The target is a PIN domain-containing protein from Alphaproteobacteria, possibly a single domain of it: MRCGVATSRPFFDTNVLVYLIASESARAQRSAAIMAAGGCVSVQVLNEFVSVTRRKQSLDWDAVEAWLDLFRSDLTVVPMTSETQARATAIARRRQINIYDATILAAAEQAGCDVVFTEDLQHGQVIGGLTIRNPFLDP

The starting binder is a nanobody, numbered sequentially along its chain rather than by an antibody scheme: QVQLVETGGGLVQPGGSLRLSCTASGFTVEDYDMTWYRQAPGKQRELVAVIFAALNRTNYTDSVRGRFTISRDNTKNMVYLQMNSLKPEDTAVYYCNVQGNDSWGQGTQVTVSS

This is the structural model for those sequences.
Amino acid sequence: MRCGVATSRPFFDTNVLVYLIASESARAQRSAAIMAAGGCVSVQVLNEFVSVTRRKQSLDWDAVEAWLDLFRSDLTVVPMTSETQARATAIARRRQINIYDATILAAAEQAGCDVVFTEDLQHGQVIGGLTIRNPFLDP
Amino acid sequence: QVQLVETGGGLVQPGGSLRLSCTASGFTVEDYDMTWYRQAPGKQRELVAVIFAALNRTNYTDSVRGRFTISRDNTKNMVYLQMNSLKPEDTAVYYCNVQGNDSWGQGTQVTVSS
């Protein structure tokens, strides 16, 4: 599935994917709902998914690979280039945010997204052409 | 406490079918990703099938794709593995599990032999 031009084009931060592992049913259902029409993640988000689920949720490698297969099938995976990194550092400096959040924004820009779903930035904030939304605030 | 009891294994001829059952207690299977693993003699335990709770999706290791089907019955709090077109290389002890649980049940032996 590809990010479309005619409708909202969401980018998903790592925790959106991590909550799908059903440690809390309400958050898992919310993540599934916002991902239903597809969207984008970056290679960094997938790597962070591996790191978090291996370390904090003790998933074995077979289980992690099964999830990654699903994500690669259902989502557009944005490649990470030196241009992406250069843009990320420019954002981090200008906005005074950490490099990992800035890289999420850079990758979302690269993919032509208009919304970033994350818990790590202020809900409702607009950064460049990206609207930040925390999908886990009280429904 | 989490408990998982596997049943339904047995001896079957190549090409045959078996249905494995997993009875779960201490949690609700509907709310968690449920898995089947297998371990053949001298091999590492490997994932066979998973049912993803939030997405209502399934996935399988390549060697069983198209032959095995994972499913669940939320009213009985059970998970199943329907195994069709069985091959000698499917011979193993089969275990079900829930994500995040380090305790394994006794498993159920499946032997595929002529």

The site is mostly helical. Target L20, A28, A32, A66, W67 and L70 form a hydrophobic surface, with the acidic D60, D62 and D74 nearby. The binder's CDR2 lays F52, A54 and L55 on that surface, while its R57 pairs with target D74 and its N59 hydrogen-bonds to the backbone of target A66. From the framework, Y37 and the backbone of L47 hydrogen-bond to target D60 and D62, respectively.

Every structure and outcome here is computed, and no affinity has been measured. Each round edits the best design so far, the baseline, and is compared with it.

With F52L and R57S in place in round 1, the binder is predicted to hold the target far more loosely. In the baseline, F52 lies against target A66, W67 and L70, and R57 crosses L70 to form its salt bridge with D74. The variant has no reliable pose. Leucine offers less surface than the ring and serine has neither arginine's reach nor its charge, so either edit could be responsible.

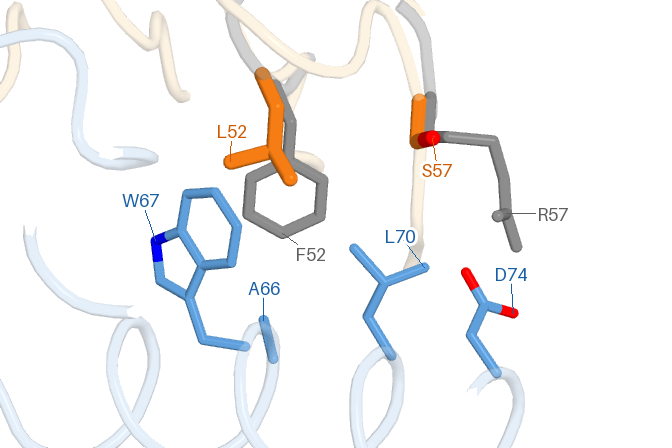
F52L and R57S, laid onto the earlier design's pose near target A66, W67, L70 and D74, with old side chains gray, new ones orange and target residues blue. Here and below, any dashes link polar atoms that lie close in one sampled model; the discussion ignores those that don't recur across predictions.

Round 2 tests Q99E, and the variant is expected to bind much less strongly than the baseline. Q99, in CDR3, only grazes target L59 and A63, yet with glutamate there the complex cannot be placed with confidence. The side chains are nearly the same shape, so I suspect the negative charge, brought toward an already acidic site.

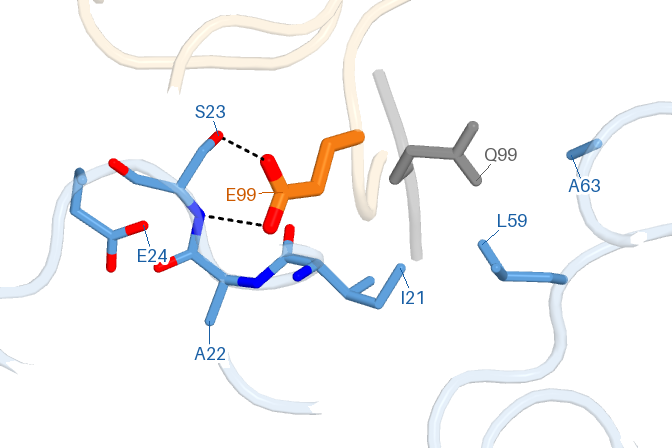
Q99E, with target I21, A22, S23, E24, L59 and A63.

Round 3 pairs D31H with R57K, and the prediction is a large improvement. In CDR1, D31 has no consistent contact, whereas histidine brushes target S23. K57 keeps the salt bridge to target D74 and the packing on L70, and also packs against D74 itself. Binder L55 slips off target W67. Shedding an acid near target E24 may help, as may the fit of lysine, but the two cannot be separated. Both go into the baseline.

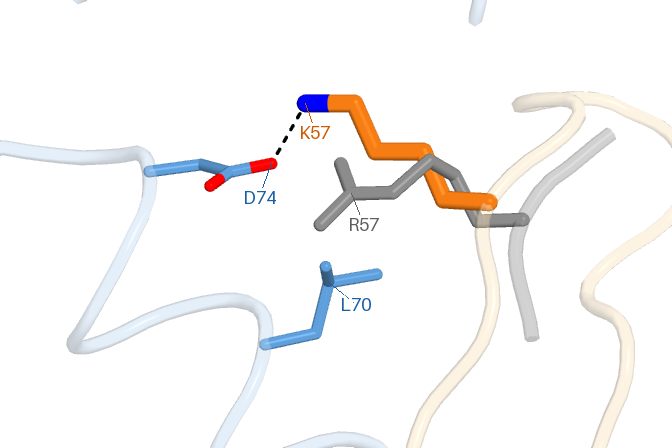
R57K, with target L70 and D74.

In round 4, K57R with Q99E likely loses to the baseline by a wide margin. By now Q99 packs on target L59 and hydrogen-bonds to W67, while K57 holds D74. The variant yields no trustworthy pose. Arginine made that same salt bridge in the starting design, and Q99E has already done badly alone, so the glutamate is the stronger suspect.

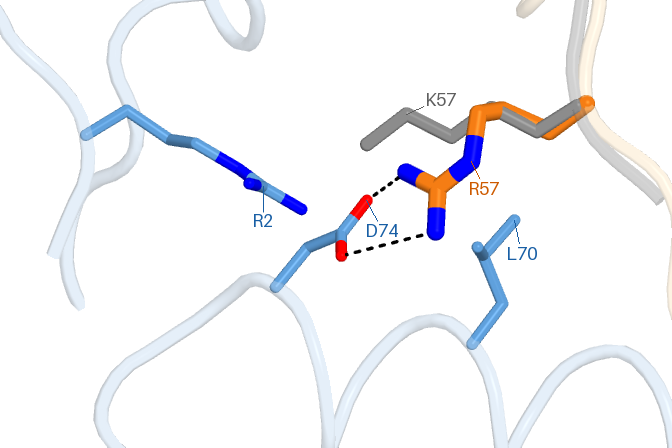
K57R, with target R2, L70 and D74.

With N101S in round 5, the modelled binder holds the target more loosely. Neither asparagine nor serine at this CDR3 position makes a lasting contact, and the only difference at the interface is that binder L55 regains target W67. The contacts do not explain the loss, and N101 stays.

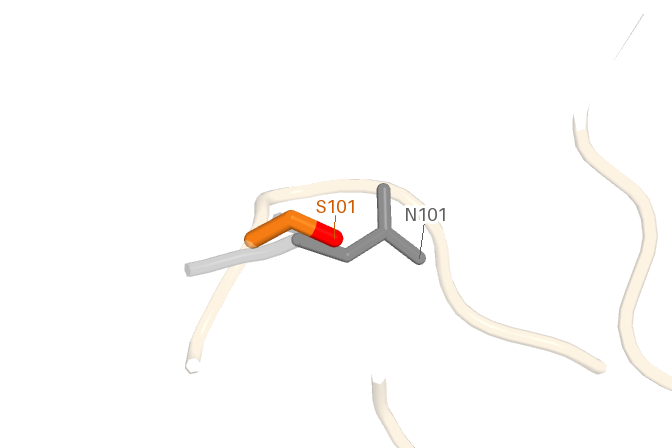
N101S, with no target residue close enough to be drawn.

Round 6 tests F52I and L55M, and predicted binding is far weaker than the baseline's. F52 covers target A66, W67 and L70, with L55 beside it on L20, A32 and L70. Both replacements are hydrophobic, yet no convincing pose emerges. This surface may select for shape, which a β-branched isoleucine or a flexible methionine could fail to match.

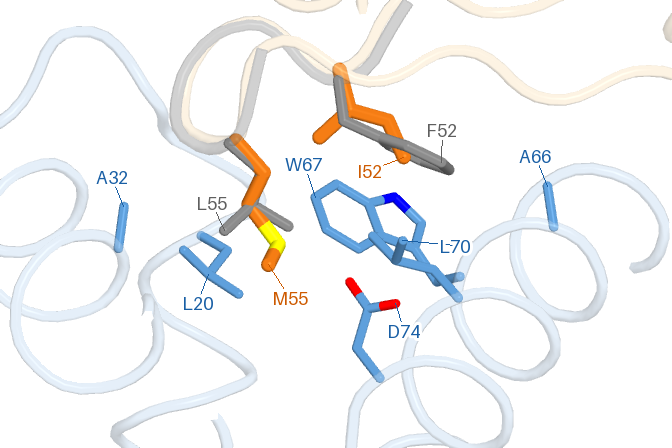
F52I and L55M, with target L20, A32, A66, W67, L70 and D74.

Round 7 brings H31D and A54G, computed to be a large setback. The baseline has H31 just reaching target S23 and A54 resting on A28, while the variant's placement is uncertain. Aspartate returns a negative charge near target E24, and glycine removes a methyl group and may loosen CDR2. The starting design docked with D31, so that residue is probably not the whole explanation.

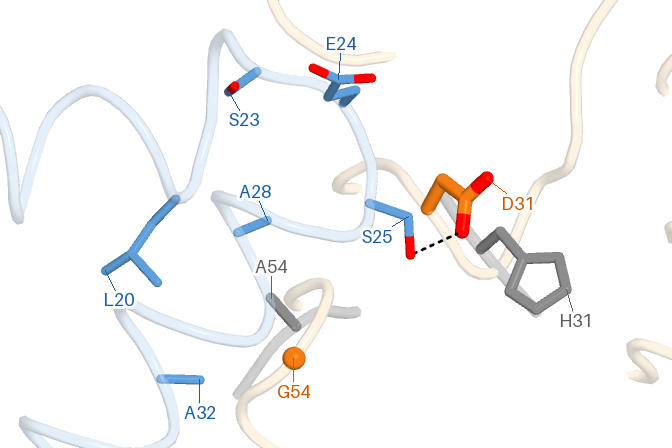
H31D and A54G, with target L20, S23, E24, S25, A28 and A32.

In round 8, D33N likely beats the baseline on binding. D33 only skims target L20, I21 and W67. Asparagine hydrogen-bonds to the backbone of L20 and I21, and to S23. The chemistry makes sense, since an amide can donate hydrogen bonds to backbone carbonyls that a carboxylate would repel. Binder H31 also gains a backbone-to-backbone hydrogen bond with target E24, and Q99 now packs on W67. N33 joins H31 and K57 in the baseline.

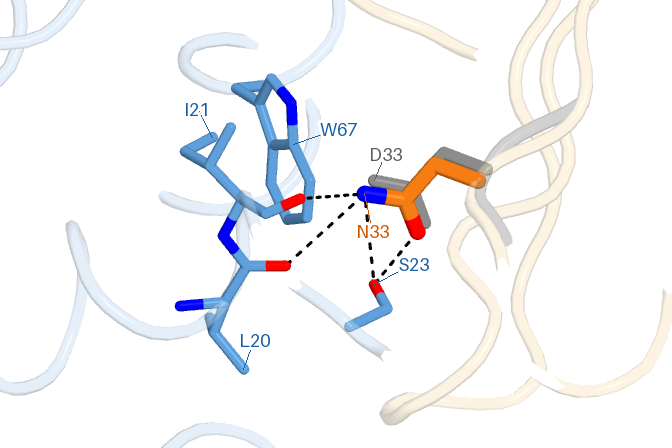
D33N, with target L20, I21, S23 and W67.

With L55G in round 9, the binder is predicted to grip the target far more loosely. Leucine packs against target L20 and A32, and glycine keeps no steady contact. Neighbouring A54 also comes away from target A28, and new packing of binder N59 on A66 evidently does not compensate. The leucine appears to anchor this end of CDR2.

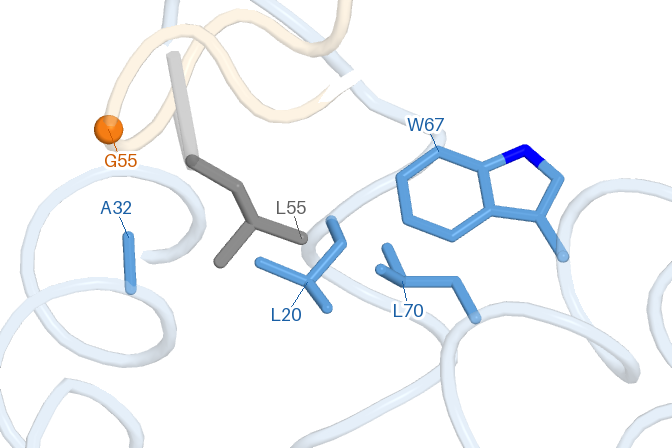
L55G, with target L20, A32, W67 and L70.

Round 10 tests L55E, and the variant is expected to bind far less strongly than the baseline. Where leucine sat on target L20 and A32, there is now a carboxylate, and no dependable pose is found. Burying a charge against nonpolar side chains is costly. Taken with the glycine result, this suggests that position 55 needs hydrophobic bulk.

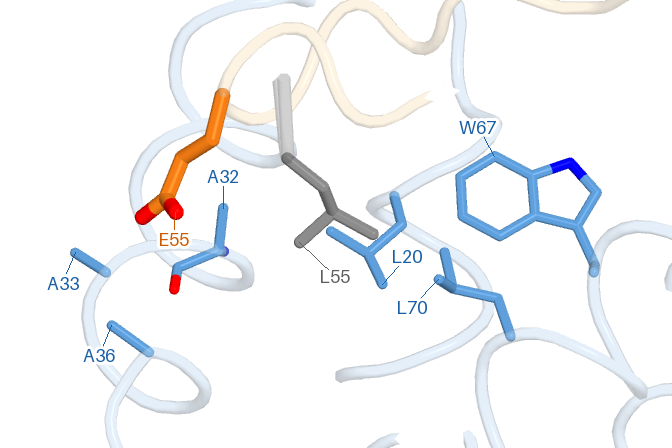
L55E, with target L20, A32, A33, A36, W67 and L70.

Round 11 combines A54F and G100L, and the prediction is a roughly neutral change. Phenylalanine keeps alanine's contact with target A28 and adds Q29. G100 hardly reaches target L59, whereas leucine packs on I21, Q57 and L59. Binder N59 gains packing on target A66, but H31 loses both its hydrogen bond and its packing with E24. There is room for this extra bulk, though its gains may be offset in CDR1. Neither edit is kept.

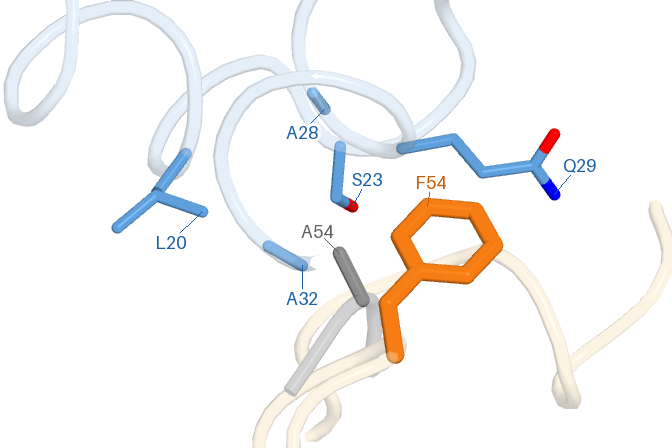
A54F, with target L20, S23, A28, Q29 and A32.

In round 12, Y32N likely ties with the baseline. Tyrosine packs on target E24, and asparagine packs on S23 instead. Binder H31 gives up its E24 contacts for packing on S25, and L55 picks up target L70. CDR1 seems able to settle against this target loop in more than one way. The baseline keeps Y32.

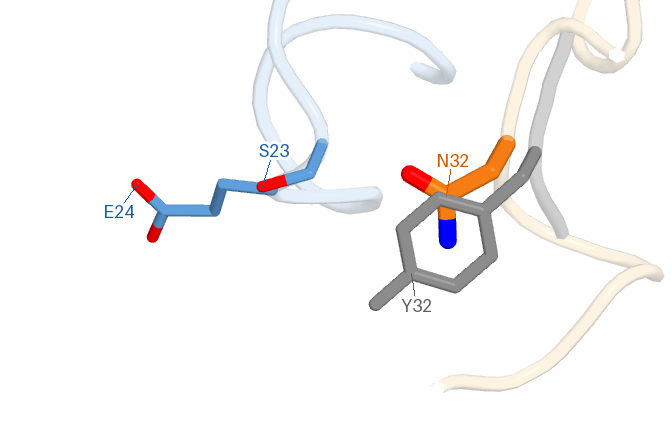
Y32N, with target S23 and E24.

With F52Y and G100L in round 13, the modelled binder holds the target much more loosely. The baseline has F52 on target A66, W67 and L70 and G100 at the fringe of L59, but the variant has no reliable pose. G100L was tolerated alongside A54F, which points toward the tyrosine without isolating it. Its hydroxyl may find neither room nor a partner on that hydrophobic surface.

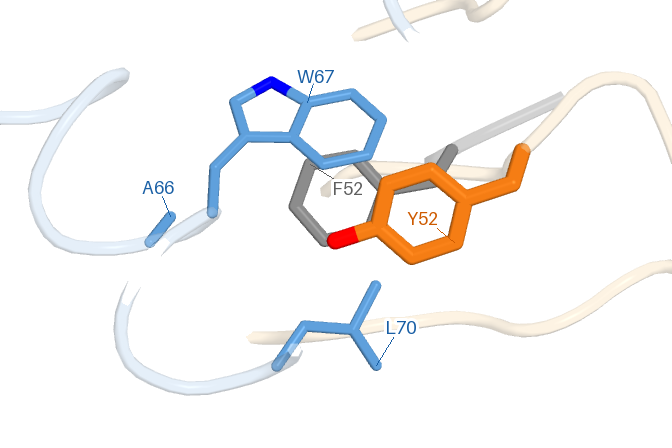
F52Y, with target A66, W67 and L70.

Round 14 tests Y32T and N33F, and predicted binding falls far below the baseline's. Threonine loses tyrosine's packing on target E24 and finds nothing lasting in its place. Phenylalanine packs on target A63 and W67 but gives up asparagine's hydrogen bonds to L20, I21 and S23. Binder N59 also loses its bond to the A66 backbone. H31 and L55 change partners just as they did with the neutral Y32N, so the lost hydrogen bonds at 33 and 59 are the likelier cause.

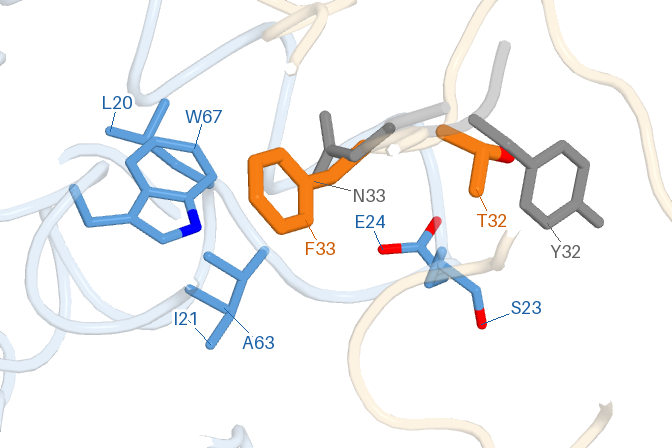
Y32T and N33F, with target L20, I21, S23, E24, A63 and W67.

Round 15 pairs F52L with L55V, computed to be a large setback. Both edits shrink the side chains that cover the target's hydrophobic surface, F52 on A66, W67 and L70, and L55 on L20 and A32. No confident placement remains. The smaller residues may leave gaps, though their separate shares are unknown.

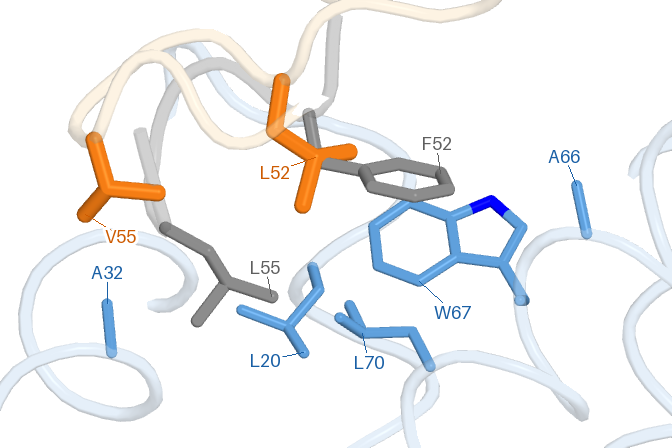
F52L and L55V, laid onto the earlier design's pose near target L20, A32, A66, W67 and L70.

In round 16, Y32W with A54D likely loses heavily to the baseline. Y32 packs on target E24 and A54 on A28, and the variant gives no pose I would interpret. Position 54 accepted phenylalanine earlier, so aspartate's charge is a more plausible problem than its size. Tryptophan may also crowd the target loop, and neither edit is tested alone.

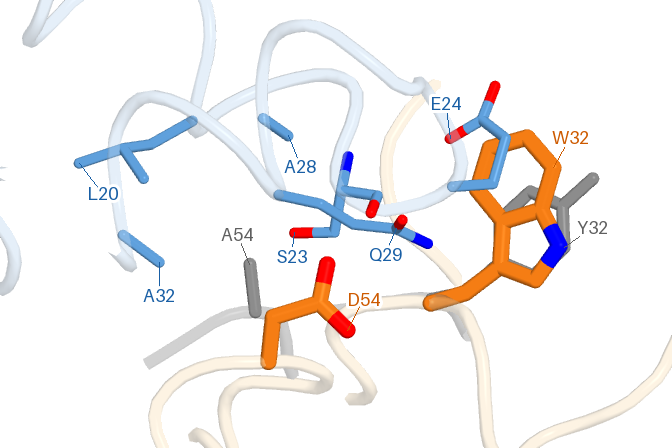
Y32W and A54D, laid onto the earlier design's pose near target L20, S23, E24, A28, Q29 and A32.

The best design overall is the one from round 8, carrying D31H, D33N and R57K. Its interface is modelled with confidence, and it is predicted to bind far better than the start: QVQLVETGGGLVQPGGSLRLSCTASGFTVEHYNMTWYRQAPGKQRELVAVIFAALNKTNYTDSVRGRFTISRDNTKNMVYLQMNSLKPEDTAVYYCNVQGNDSWGQGTQVTVSS

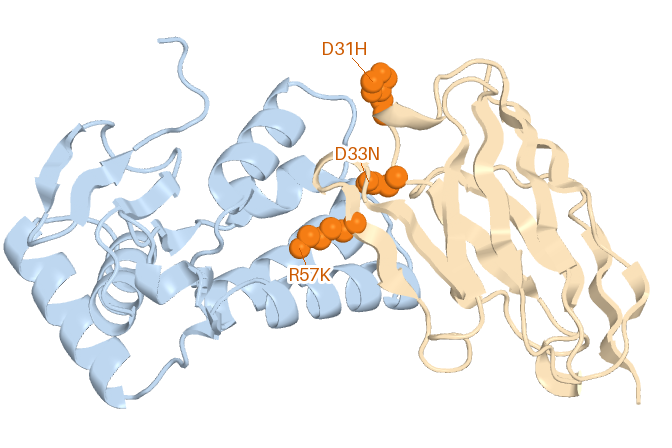
The whole final complex, with the target pale blue, the binder pale orange and the side chains that differ from the start as orange spheres.

The predictions favor a hydrophobic centre with well-matched polar groups around it. In the binder's CDR2, that means phenylalanine at 52 over target A66, W67 and L70, and leucine at 55 on L20 and A32. Every variant altering either fares much worse, although only position 55 is tested alone. Around them, the preferred design has asparagine at 33 bonding to the backbone of target L20 and I21, a neutral glutamine at 99 against W67, and lysine at 57 paired with D74. Histidine at 31 lies along target E24, its benefit inseparable from the lysine's. Binder Y37, L47 and N59 keep their hydrogen bonds in this design but are never edited.

Binder positions 32, 54 and 100 accept some substitutions without a predicted gain, while N101 is best left alone despite making no steady contact. The things to avoid are shrinking or reshaping the hydrophobic pair, trading the amide at 33 for bulk, and placing acids at the interface: every variant that adds one, at 31, 54, 55 or 99, is predicted to bind far more weakly.